Stepwise changes to a nanobody against radial spoke head 14 homolog

The target is radial spoke head 14 homolog from Ovalentaria, possibly a single domain of it: GKHAQNNHRAPSVMDPNRAPVAFGRRAVPQLFEQLQVQDPAHKVRALTSLCDLVHEPERLYQTVTGGERLQVLLQDDDAAVRSKTCELLHLVMNHSIGRK

The starting nanobody, numbered sequentially like the target, is: QVQLVESGGGSVQAGGSLRLSCAASGQVGRGTIFGWFRQAPGKEREGVAALFSRSEGSYYADSVKGRFTVSLDNAKNTVYLQMNSLKPEDTALYYCAAIVPDPSDESDRNVDFYWGQGTQVTVSA

Predicted starting complex, target first:
């Protein structure tokens, strides 16, 4: 069964290119849950939202810790999923360099 | 601990090719992402290519896509960067990196980067 939460529902603002982003520490884990659906469009939207988040150190850590899932997505049958996964990795590589 | 040693840099004319090698020693963990980075004089270091060691999936920056190929020889623990159709703007110090999440301290979670010393690539017009 679906658990009802007393939090705000995901924003109803429709950005067709992005998945809704949960508030706080649930943001990255919830996006990773969405990467397990079979629908390529949902995967691309979740990856796009992750790209917005990875500039923050804790969210970067959570994203890299999910790296085994990203490895799978580099081999996804859908070209847009593969391309967006590569874009996310580019951001990870470049933002991580700035930490000295 | 991981140590990385790059080789294969040098001077080449535009249009030429070079192959860089990155020999890894020490314990290379599961899920390690190997990366190639470069830094030109006066510019920020930038990521060029990446390879997931297990899946062999690869990533390329737009500026090198179609010209550079990353690959892994698991038997030698060596990552390669084949660079074709080189341009003067590819001139840079090239670094190999291993990108590893470190879960050992939850209060100070971090992504560990291990870096080589770099190998110079110079492309003349």
């Amino acid at each position: 069964g679906k658990h009802a939460q007393n939090n705000h529902r995901a924003p109803s603002v429709m950005d067709p290119n992005r998945a809704p982003v949960a508030f706080g520490r649930r943001a990255v884990p919830q996006l990773f849950e969405q990467l397990q659906v079979q629908d390529p469009a949902h995967k691309v939207r979740a990856l796009t939202s992750l790209c917005d988040l990875v500039h923050e150190p804790e969210r970067l850590y959570q994203t890299v810790t999910g790296g085994e899932r990203l490895q799978v997505l580099l081999q996804d049958d859908d070209a847009a999923v593969r391309s967006k996964t590569c874009e996310l990795l580019h951001l990870v590589m470049n933002h991580s360099i700035g930490r000295k | 601990q991981v140590q990385l040693v790059e080789s294969g840099g040098g001077s080449v004319q535009a249009g030429g090719s070079l192959r860089l090698s990155c020999a890894a020693s020490g314990q290379v963990g599961r899920g390690t992402i190997f990366g190639w980075f470069r830094q030109a004089p006066g510019k920020e270091r930038e990521g060029v290519a990446a390879l997931f060691s297990r899946s062999e999936g690869s990533y390329y920056a737009d500026s090198v896509k179609g010209r550079f190929t990353v690959s892994l020889d698991n038997a030698k623990n060596t990552v390669y960067l084949q660079m074709n159709s080189l341009k003067p703007e590819d001139t840079a110090l090239y670094y190999c990196a291993a990108i590893v999440p470190d879960p050992s301290d939850e209060s100070d979670r971090n992504v560990d980067f291990y870096w080589g010393q770099g190998t110079q690539v110079t492309v003349s017009a």

All structures and binding effects here are computed predictions, not measurements.

What does F52->L do in the nanobody's CDR2? The predicted effect is positive. The phenylalanine lies against target G67, L70, Q71, L74 and L89, while the leucine keeps to L70, Q71 and L89. Fewer contacts do not explain a gain, though a flexible hydrophobic side chain may settle more comfortably into this largely nonpolar patch. L52 enters the parent sequence, the best design so far and the basis for the next step.

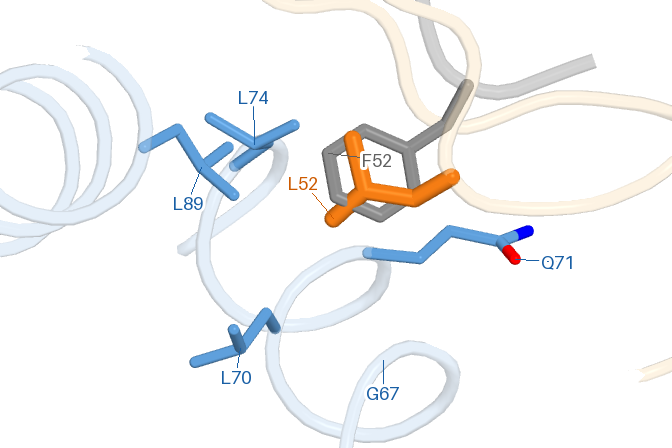
F52->L beside target G67, L70, Q71, L74 and L89, with the old side chain gray, the new one orange and target residues blue. Each close-up shows one of several predicted models, with close polar atoms joined by dashes; the text counts only contacts that most of the models share.

How does N110->Y + F113->I in CDR3 fare? This variant is expected to be a stronger binder. Position 110 stays peripheral, but I113 meets target S96 and R99, where the phenylalanine met G98. Binder I99 and W115 also gain contact with target S96 and I97, while binder G47 loses a backbone hydrogen bond to target N94. Closer packing around this helix end may be the benefit, although neither replacement can be credited alone. Both are kept.

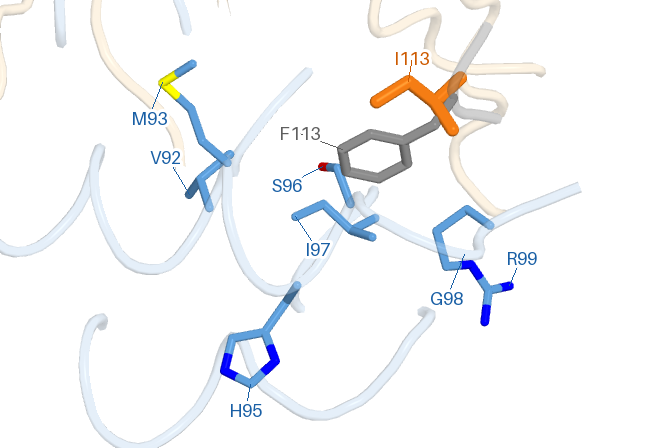
F113->I near target M93, S96, I97, G98 and R99.

Does I99->F + P103->V, also in CDR3, improve on that? The pair is predicted to be very harmful. In the parent sequence, I99 rests against target V64 and S96, and P103 against target Y61. The variant has no reliable pose, so its contacts are unknown. An aromatic ring may crowd the isoleucine's space, or losing proline may loosen the loop. Neither replacement is retained.

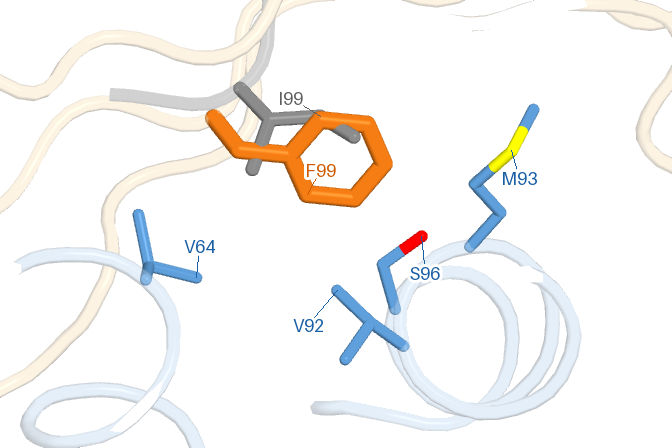
I99->F among target V64, V92, M93 and S96.

What about P101->I + E106->Y in the same loop? The predicted effect is strongly negative, and the parent sequence stands. Binder P101 nestles against target Y61, V64 and T65, whereas E106 only brushes target R25. No convincing complex emerges for the variant. Proline both supplies a nonpolar surface and restrains the backbone, so its loss is the likelier cause, though the tyrosine could contribute.

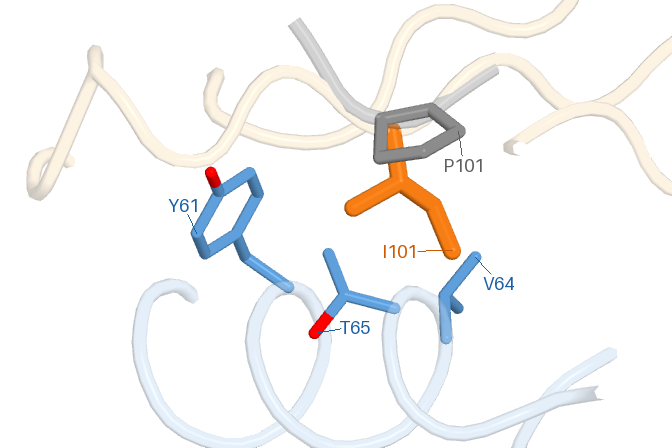
P101->I laid onto the earlier design's pose, with target Y61, V64 and T65.

Is S53->E + D102->L, spanning CDR2 and CDR3, a useful change? It is computed to be highly unfavorable and is dropped. Binder S53 only grazes target Q71, as D102 does target Y61, and the variant cannot be placed with confidence. Such light contacts explain little, but a glutamate at 53 would bring negative charge near target E68, which might repel it.

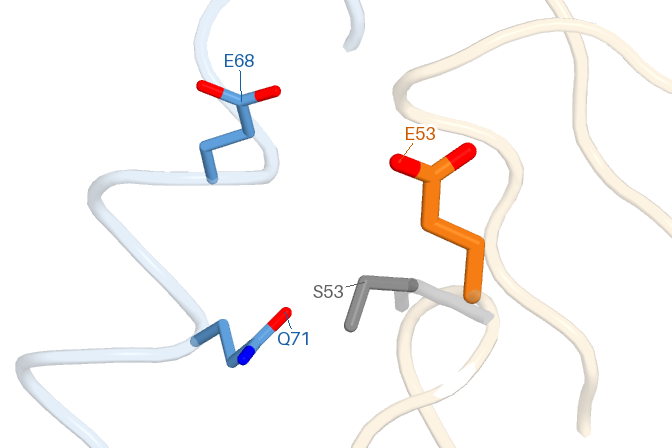
S53->E near target E68 and Q71.

What happens with Y59->V alone in CDR2? The result is expected to be a much weaker binder. The tyrosine spreads across target C86, L89, H90 and M93, and with valine there is no dependable pose. Valine is hydrophobic too, but probably too short to cover this helix face. Because it is the only replacement, the loss can be assigned to this position, and Y59 stays.

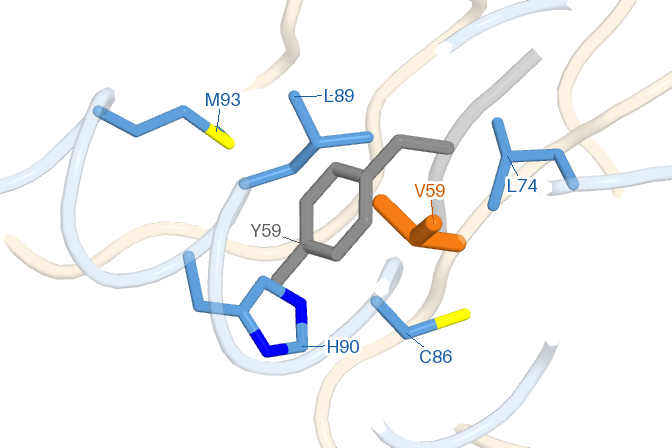
Y59->V facing target L74, C86, L89, H90 and M93.

How does the design respond to S58->A + D102->V, in CDR2 and CDR3? Together they are predicted to be helpful. Before and after, position 58 just reaches target L74 and position 102 just reaches target Y61. The visible changes are elsewhere: binder S53 gains contact with target E68 and a backbone hydrogen bond to Q71, and binder L52 trades target L74 for G67. Binder R30 loses its salt bridge to target E68. CDR2 seems to reseat itself, and both replacements join the parent sequence.

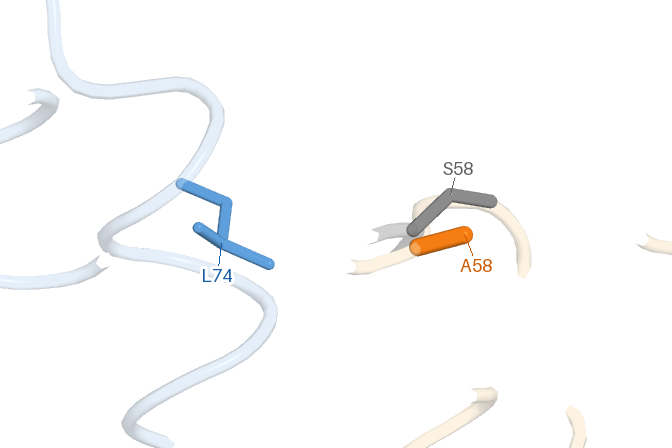
S58->A next to target L74.

Does L52->R + R109->S, in CDR2 and CDR3, add anything? Its computed effect is very unfavorable, so it is discarded. Binder L52 sits against target G67, Q71 and L89. Binder R109 lies along target Y61 and forms a salt bridge with E58, though close to the like-charged R25. The variant yields no trustworthy pose. Pushing a charge into the leucine's nonpolar site is plausibly costly, and serine may be too small to cover Y61.

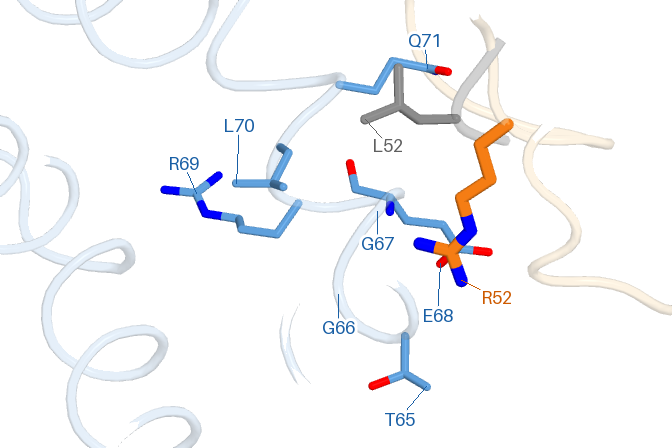
L52->R laid onto the earlier design's pose, with target G67, E68, L70 and Q71.

And L52->F + P101->D, in the same two loops? The predicted effect is sharply negative, with no credible pose, and neither is adopted. Phenylalanine at 52 was compatible with a modelled complex in the starting design, so suspicion falls mainly on the aspartate. It would replace a rigid, nonpolar ring with a charge against target Y61, V64 and T65.

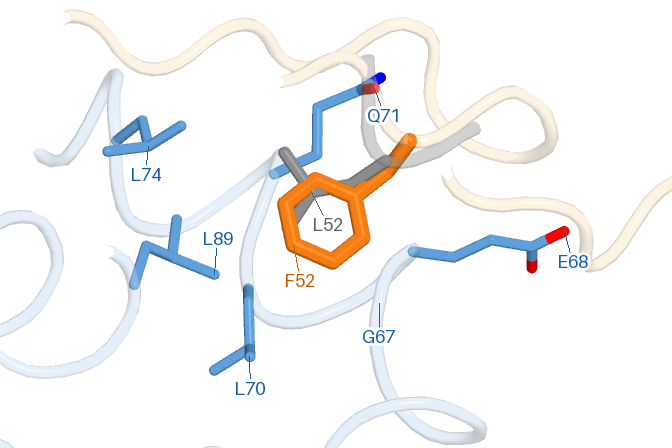
L52->F laid onto the earlier design's pose, with target G67, L70, Q71, L74 and L89.

Where does Y59->T in CDR2 + D112->E in CDR3 lead? It gives what is expected to be a far weaker binder, leaving the parent sequence unchanged. Binder Y59 covers target C86, L89 and M93, while D112 has no consistent contact. The variant's placement is uncertain. Threonine is about as short as valine, so losing the tyrosine's broad ring is the probable problem again.

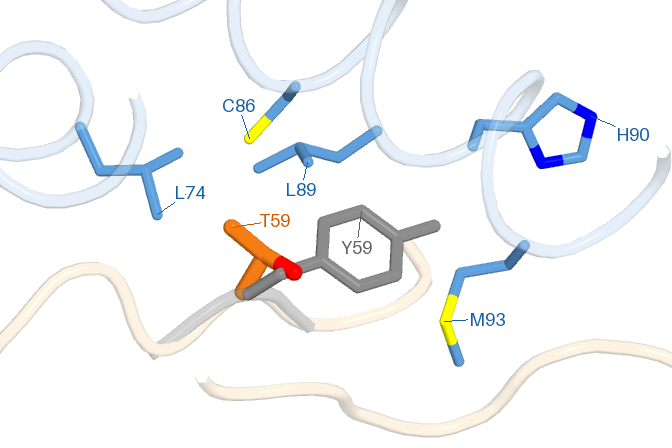
Y59->T laid onto the earlier design's pose, with target C86, L89, H90 and M93.

What does L52->W do by itself in CDR2? It is predicted to be harmless, with no real gain. Tryptophan keeps leucine's contacts with target G67, Q71 and L89, adds E68, and hydrogen bonds to the backbone of V64. Binder R30 regains its salt bridge, but binder S53 and I99 lose contact with target E68 and V64, respectively. The site evidently has room for a large ring, and gains and losses may cancel. Leucine stays.

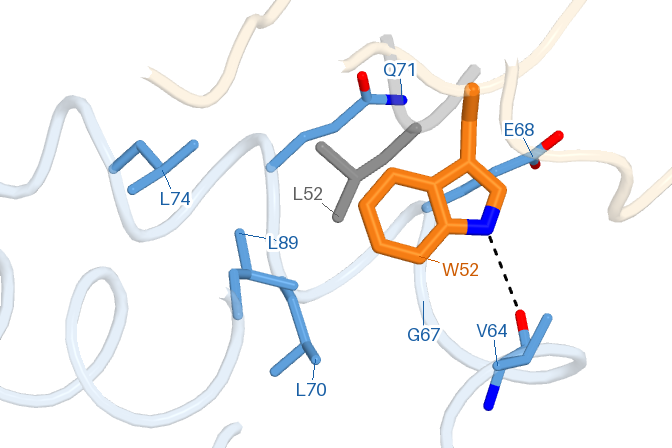
L52->W amid target V64, G67, E68, Q71 and L89.

What comes of G31->Q in CDR1 + A58->G in CDR2? The combination is computed to be favorable. Glycine 31 hardly reaches target V64, whereas glutamine is long enough to rest against target T65. Position 58 remains marginal, now skimming target Q71 as well as L74. The added CDR1 contact or a more pliable CDR2 could be responsible, apparently outweighing a new approach of binder D108 to the like-charged target E58. Both are carried forward.

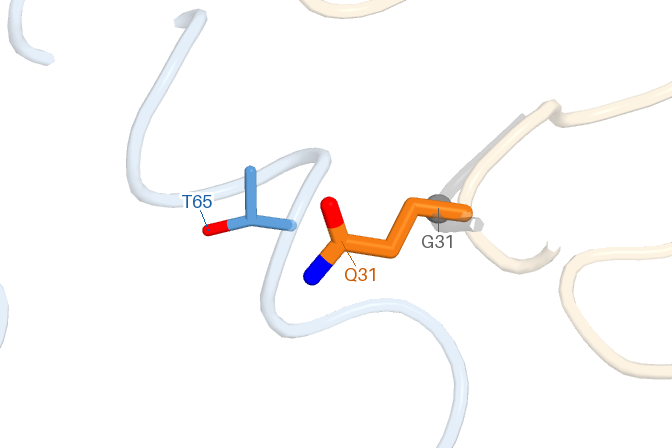
G31->Q beside target T65.

Does R109->M in CDR3 make a difference? The predicted effect is neutral. Methionine keeps the contact with target Y61 but gives up arginine's salt bridge and backbone hydrogen bonds with target E58, and binder S107 loses its backbone hydrogen bond to target R25. Removing the positive charge near R25 may compensate, or covering Y61 may be what matters most. The parent sequence keeps arginine.

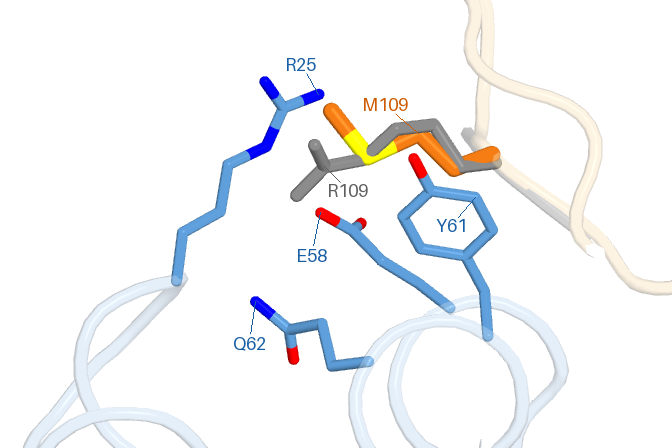
R109->M with target R25, E58, Y61 and Q62.

What about P103->L, nearby in CDR3? This replacement is predicted to be harmless, but it brings no advantage and is left out. Both residues make only glancing contact with target Y61. Binder S107 and R109 lose backbone hydrogen bonds to target R25 and E58, respectively, while binder D108 moves away from E58. Proline looks dispensable here, which suggests that I99->F was the larger problem in the earlier pair.

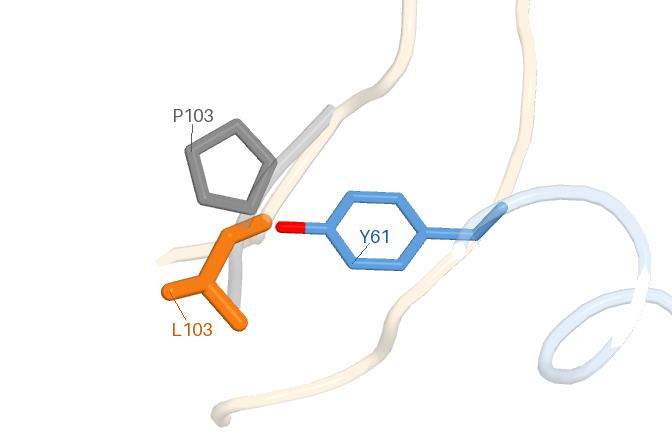
P103->L near target Y61.

How does L51->I in CDR2 + R109->H in CDR3 compare? Predicted binding is essentially unchanged, and the parent sequence remains. Either residue at 51 scarcely meets target Q71. Histidine lies against target E58 and Y61 and retains a backbone hydrogen bond to E58, without the salt bridge or the repulsion from R25. Binder E56 and S107 lose backbone hydrogen bonds to the target. As with methionine, a positive charge seems optional at 109.

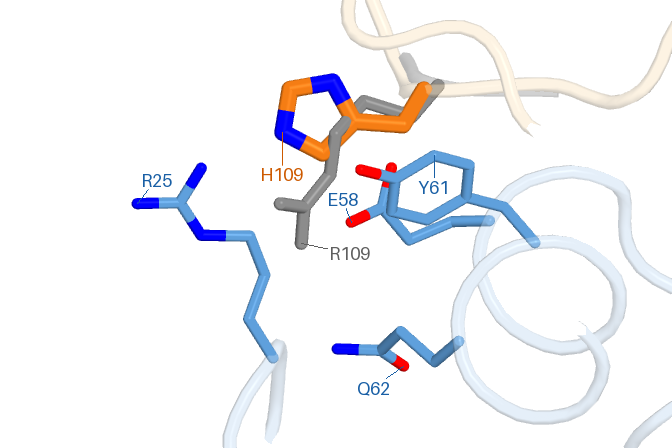
R109->H with target R25, E58, Y61 and Q62.

Can CDR2 take L51->Y + S53->I? The pair is computed to be strongly unfavorable and is set aside. Serine 53 touches target E68 and hydrogen bonds to Q71 through both backbone and side chain, whereas neither new residue holds a steady contact. Binder E56 also loses its bond to Q71. New hydrogen bonds from binder Q31 and Y59 to target T65 and H90 do not make up for it. Disrupting the network around Q71 is a likely cause.

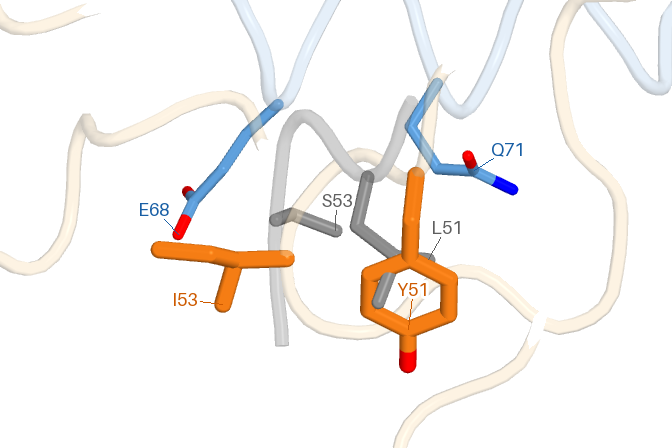
S53->I and L51->Y near target E68 and Q71.

What does G58->L do in that loop? The variant is expected to be a weaker binder, so glycine stays. Leucine makes only faint contact with target L74. Binder L52 gains target L70 and L74, but both L52 and S53 lose their backbone hydrogen bonds to target Q71, and S53 leaves E68. A bulky residue at 58 appears to shift the loop off its polar contacts.

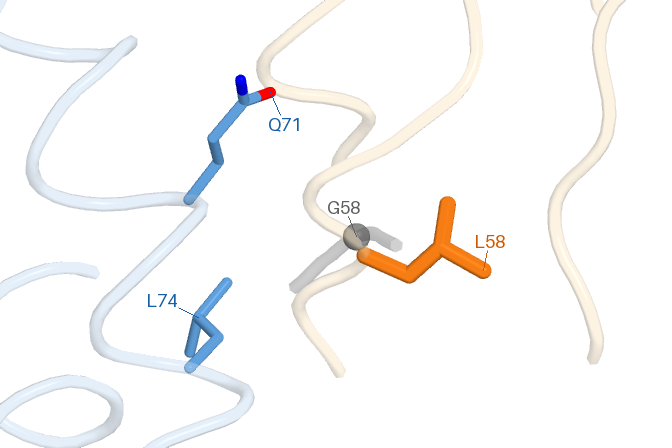
G58->L beside target Q71 and L74.

How about L52->W + S53->T, side by side in CDR2? The predicted effect is negative, and neither is kept. Tryptophan again adds contact with target E68 and a bond to the V64 backbone. Threonine hydrogen bonds to target E68 but loses serine's bonds to Q71, a partner that binder S55 also loses and G57 gains. Tryptophan alone was neutral in an earlier parent sequence, so threonine, or the two together, probably accounts for the decline.

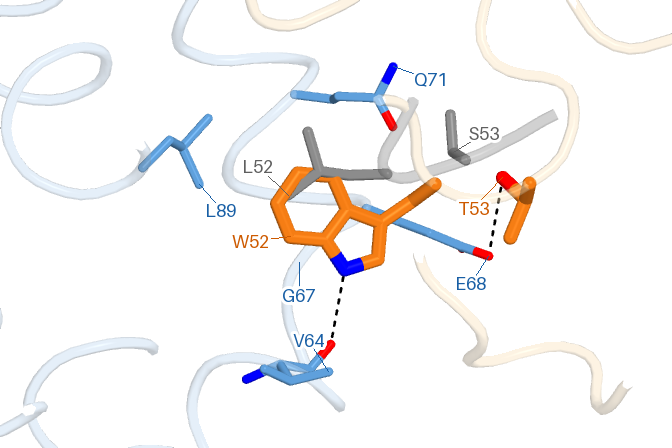
L52->W and S53->T with target V64, G67, E68, Q71 and L89.

What follows from L51->K in CDR2 + P101->I in CDR3? This pair is predicted to be very harmful and is rejected. Lysine, like leucine, only skirts target Q71, and isoleucine meets the same target Y61, V64 and T65 as proline, so these contacts do not explain the drop. Binder E56 and R109 do lose backbone hydrogen bonds to target Q71 and E58, respectively. Proline's control of loop shape may matter, although the lysine could also be at fault.

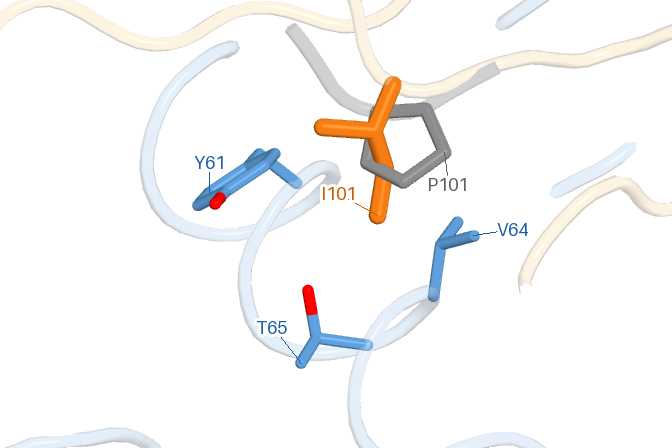
P101->I against target Y61, V64 and T65.

The best design overall is the parent sequence reached with G31->Q + A58->G. It differs from the start by G31->Q + F52->L + S58->G + D102->V + N110->Y + F113->I, has a confidently modelled interface, and is expected to be a much stronger binder: QVQLVESGGGSVQAGGSLRLSCAASGQVGRQTIFGWFRQAPGKEREGVAALLSRSEGGYYADSVKGRFTVSLDNAKNTVYLQMNSLKPEDTALYYCAAIVPVPSDESDRYVDIYWGQGTQVTVSA

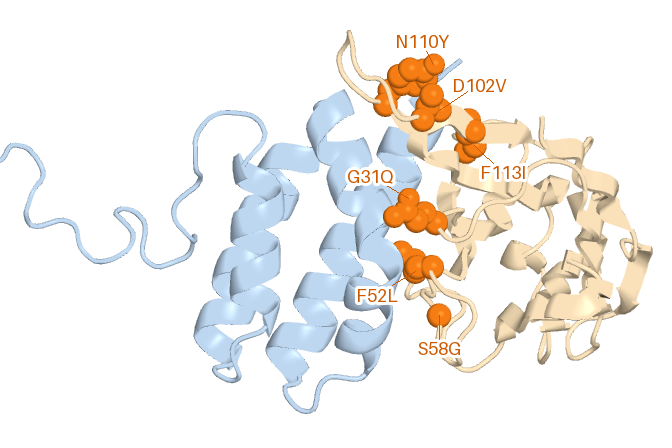
The whole final complex, with the target pale blue, the binder pale orange and side chains that differ from the start as orange spheres.

The predictions favor a binder that covers this target's nonpolar helix surfaces and hydrogen bonds to its Q71. Binder Y59 supplies a broad ring over target C86, L89, H90 and M93, with binder F37 and A50 also meeting M93. In CDR3, P101, I99 and V111 surround target V64, while I113 and framework W115 cover the region of target S96 and I97. Binder Q31 reaches target T65.

In CDR2, the predictions favor leucine at 52, with tryptophan tolerated on its own, serine at 53 and a small residue at 58, an arrangement that lets the loop backbone bond to target Q71. Binder position 109 accepts arginine, methionine or histidine against target Y61, and 103 accepts leucine.

The clearest things to avoid are a short side chain at binder position 59 and bulk at 58. Replacing binder P101 or S53, enlarging I99 or putting a charge at 52 also goes with weaker predicted binding, though each was tested only alongside another replacement.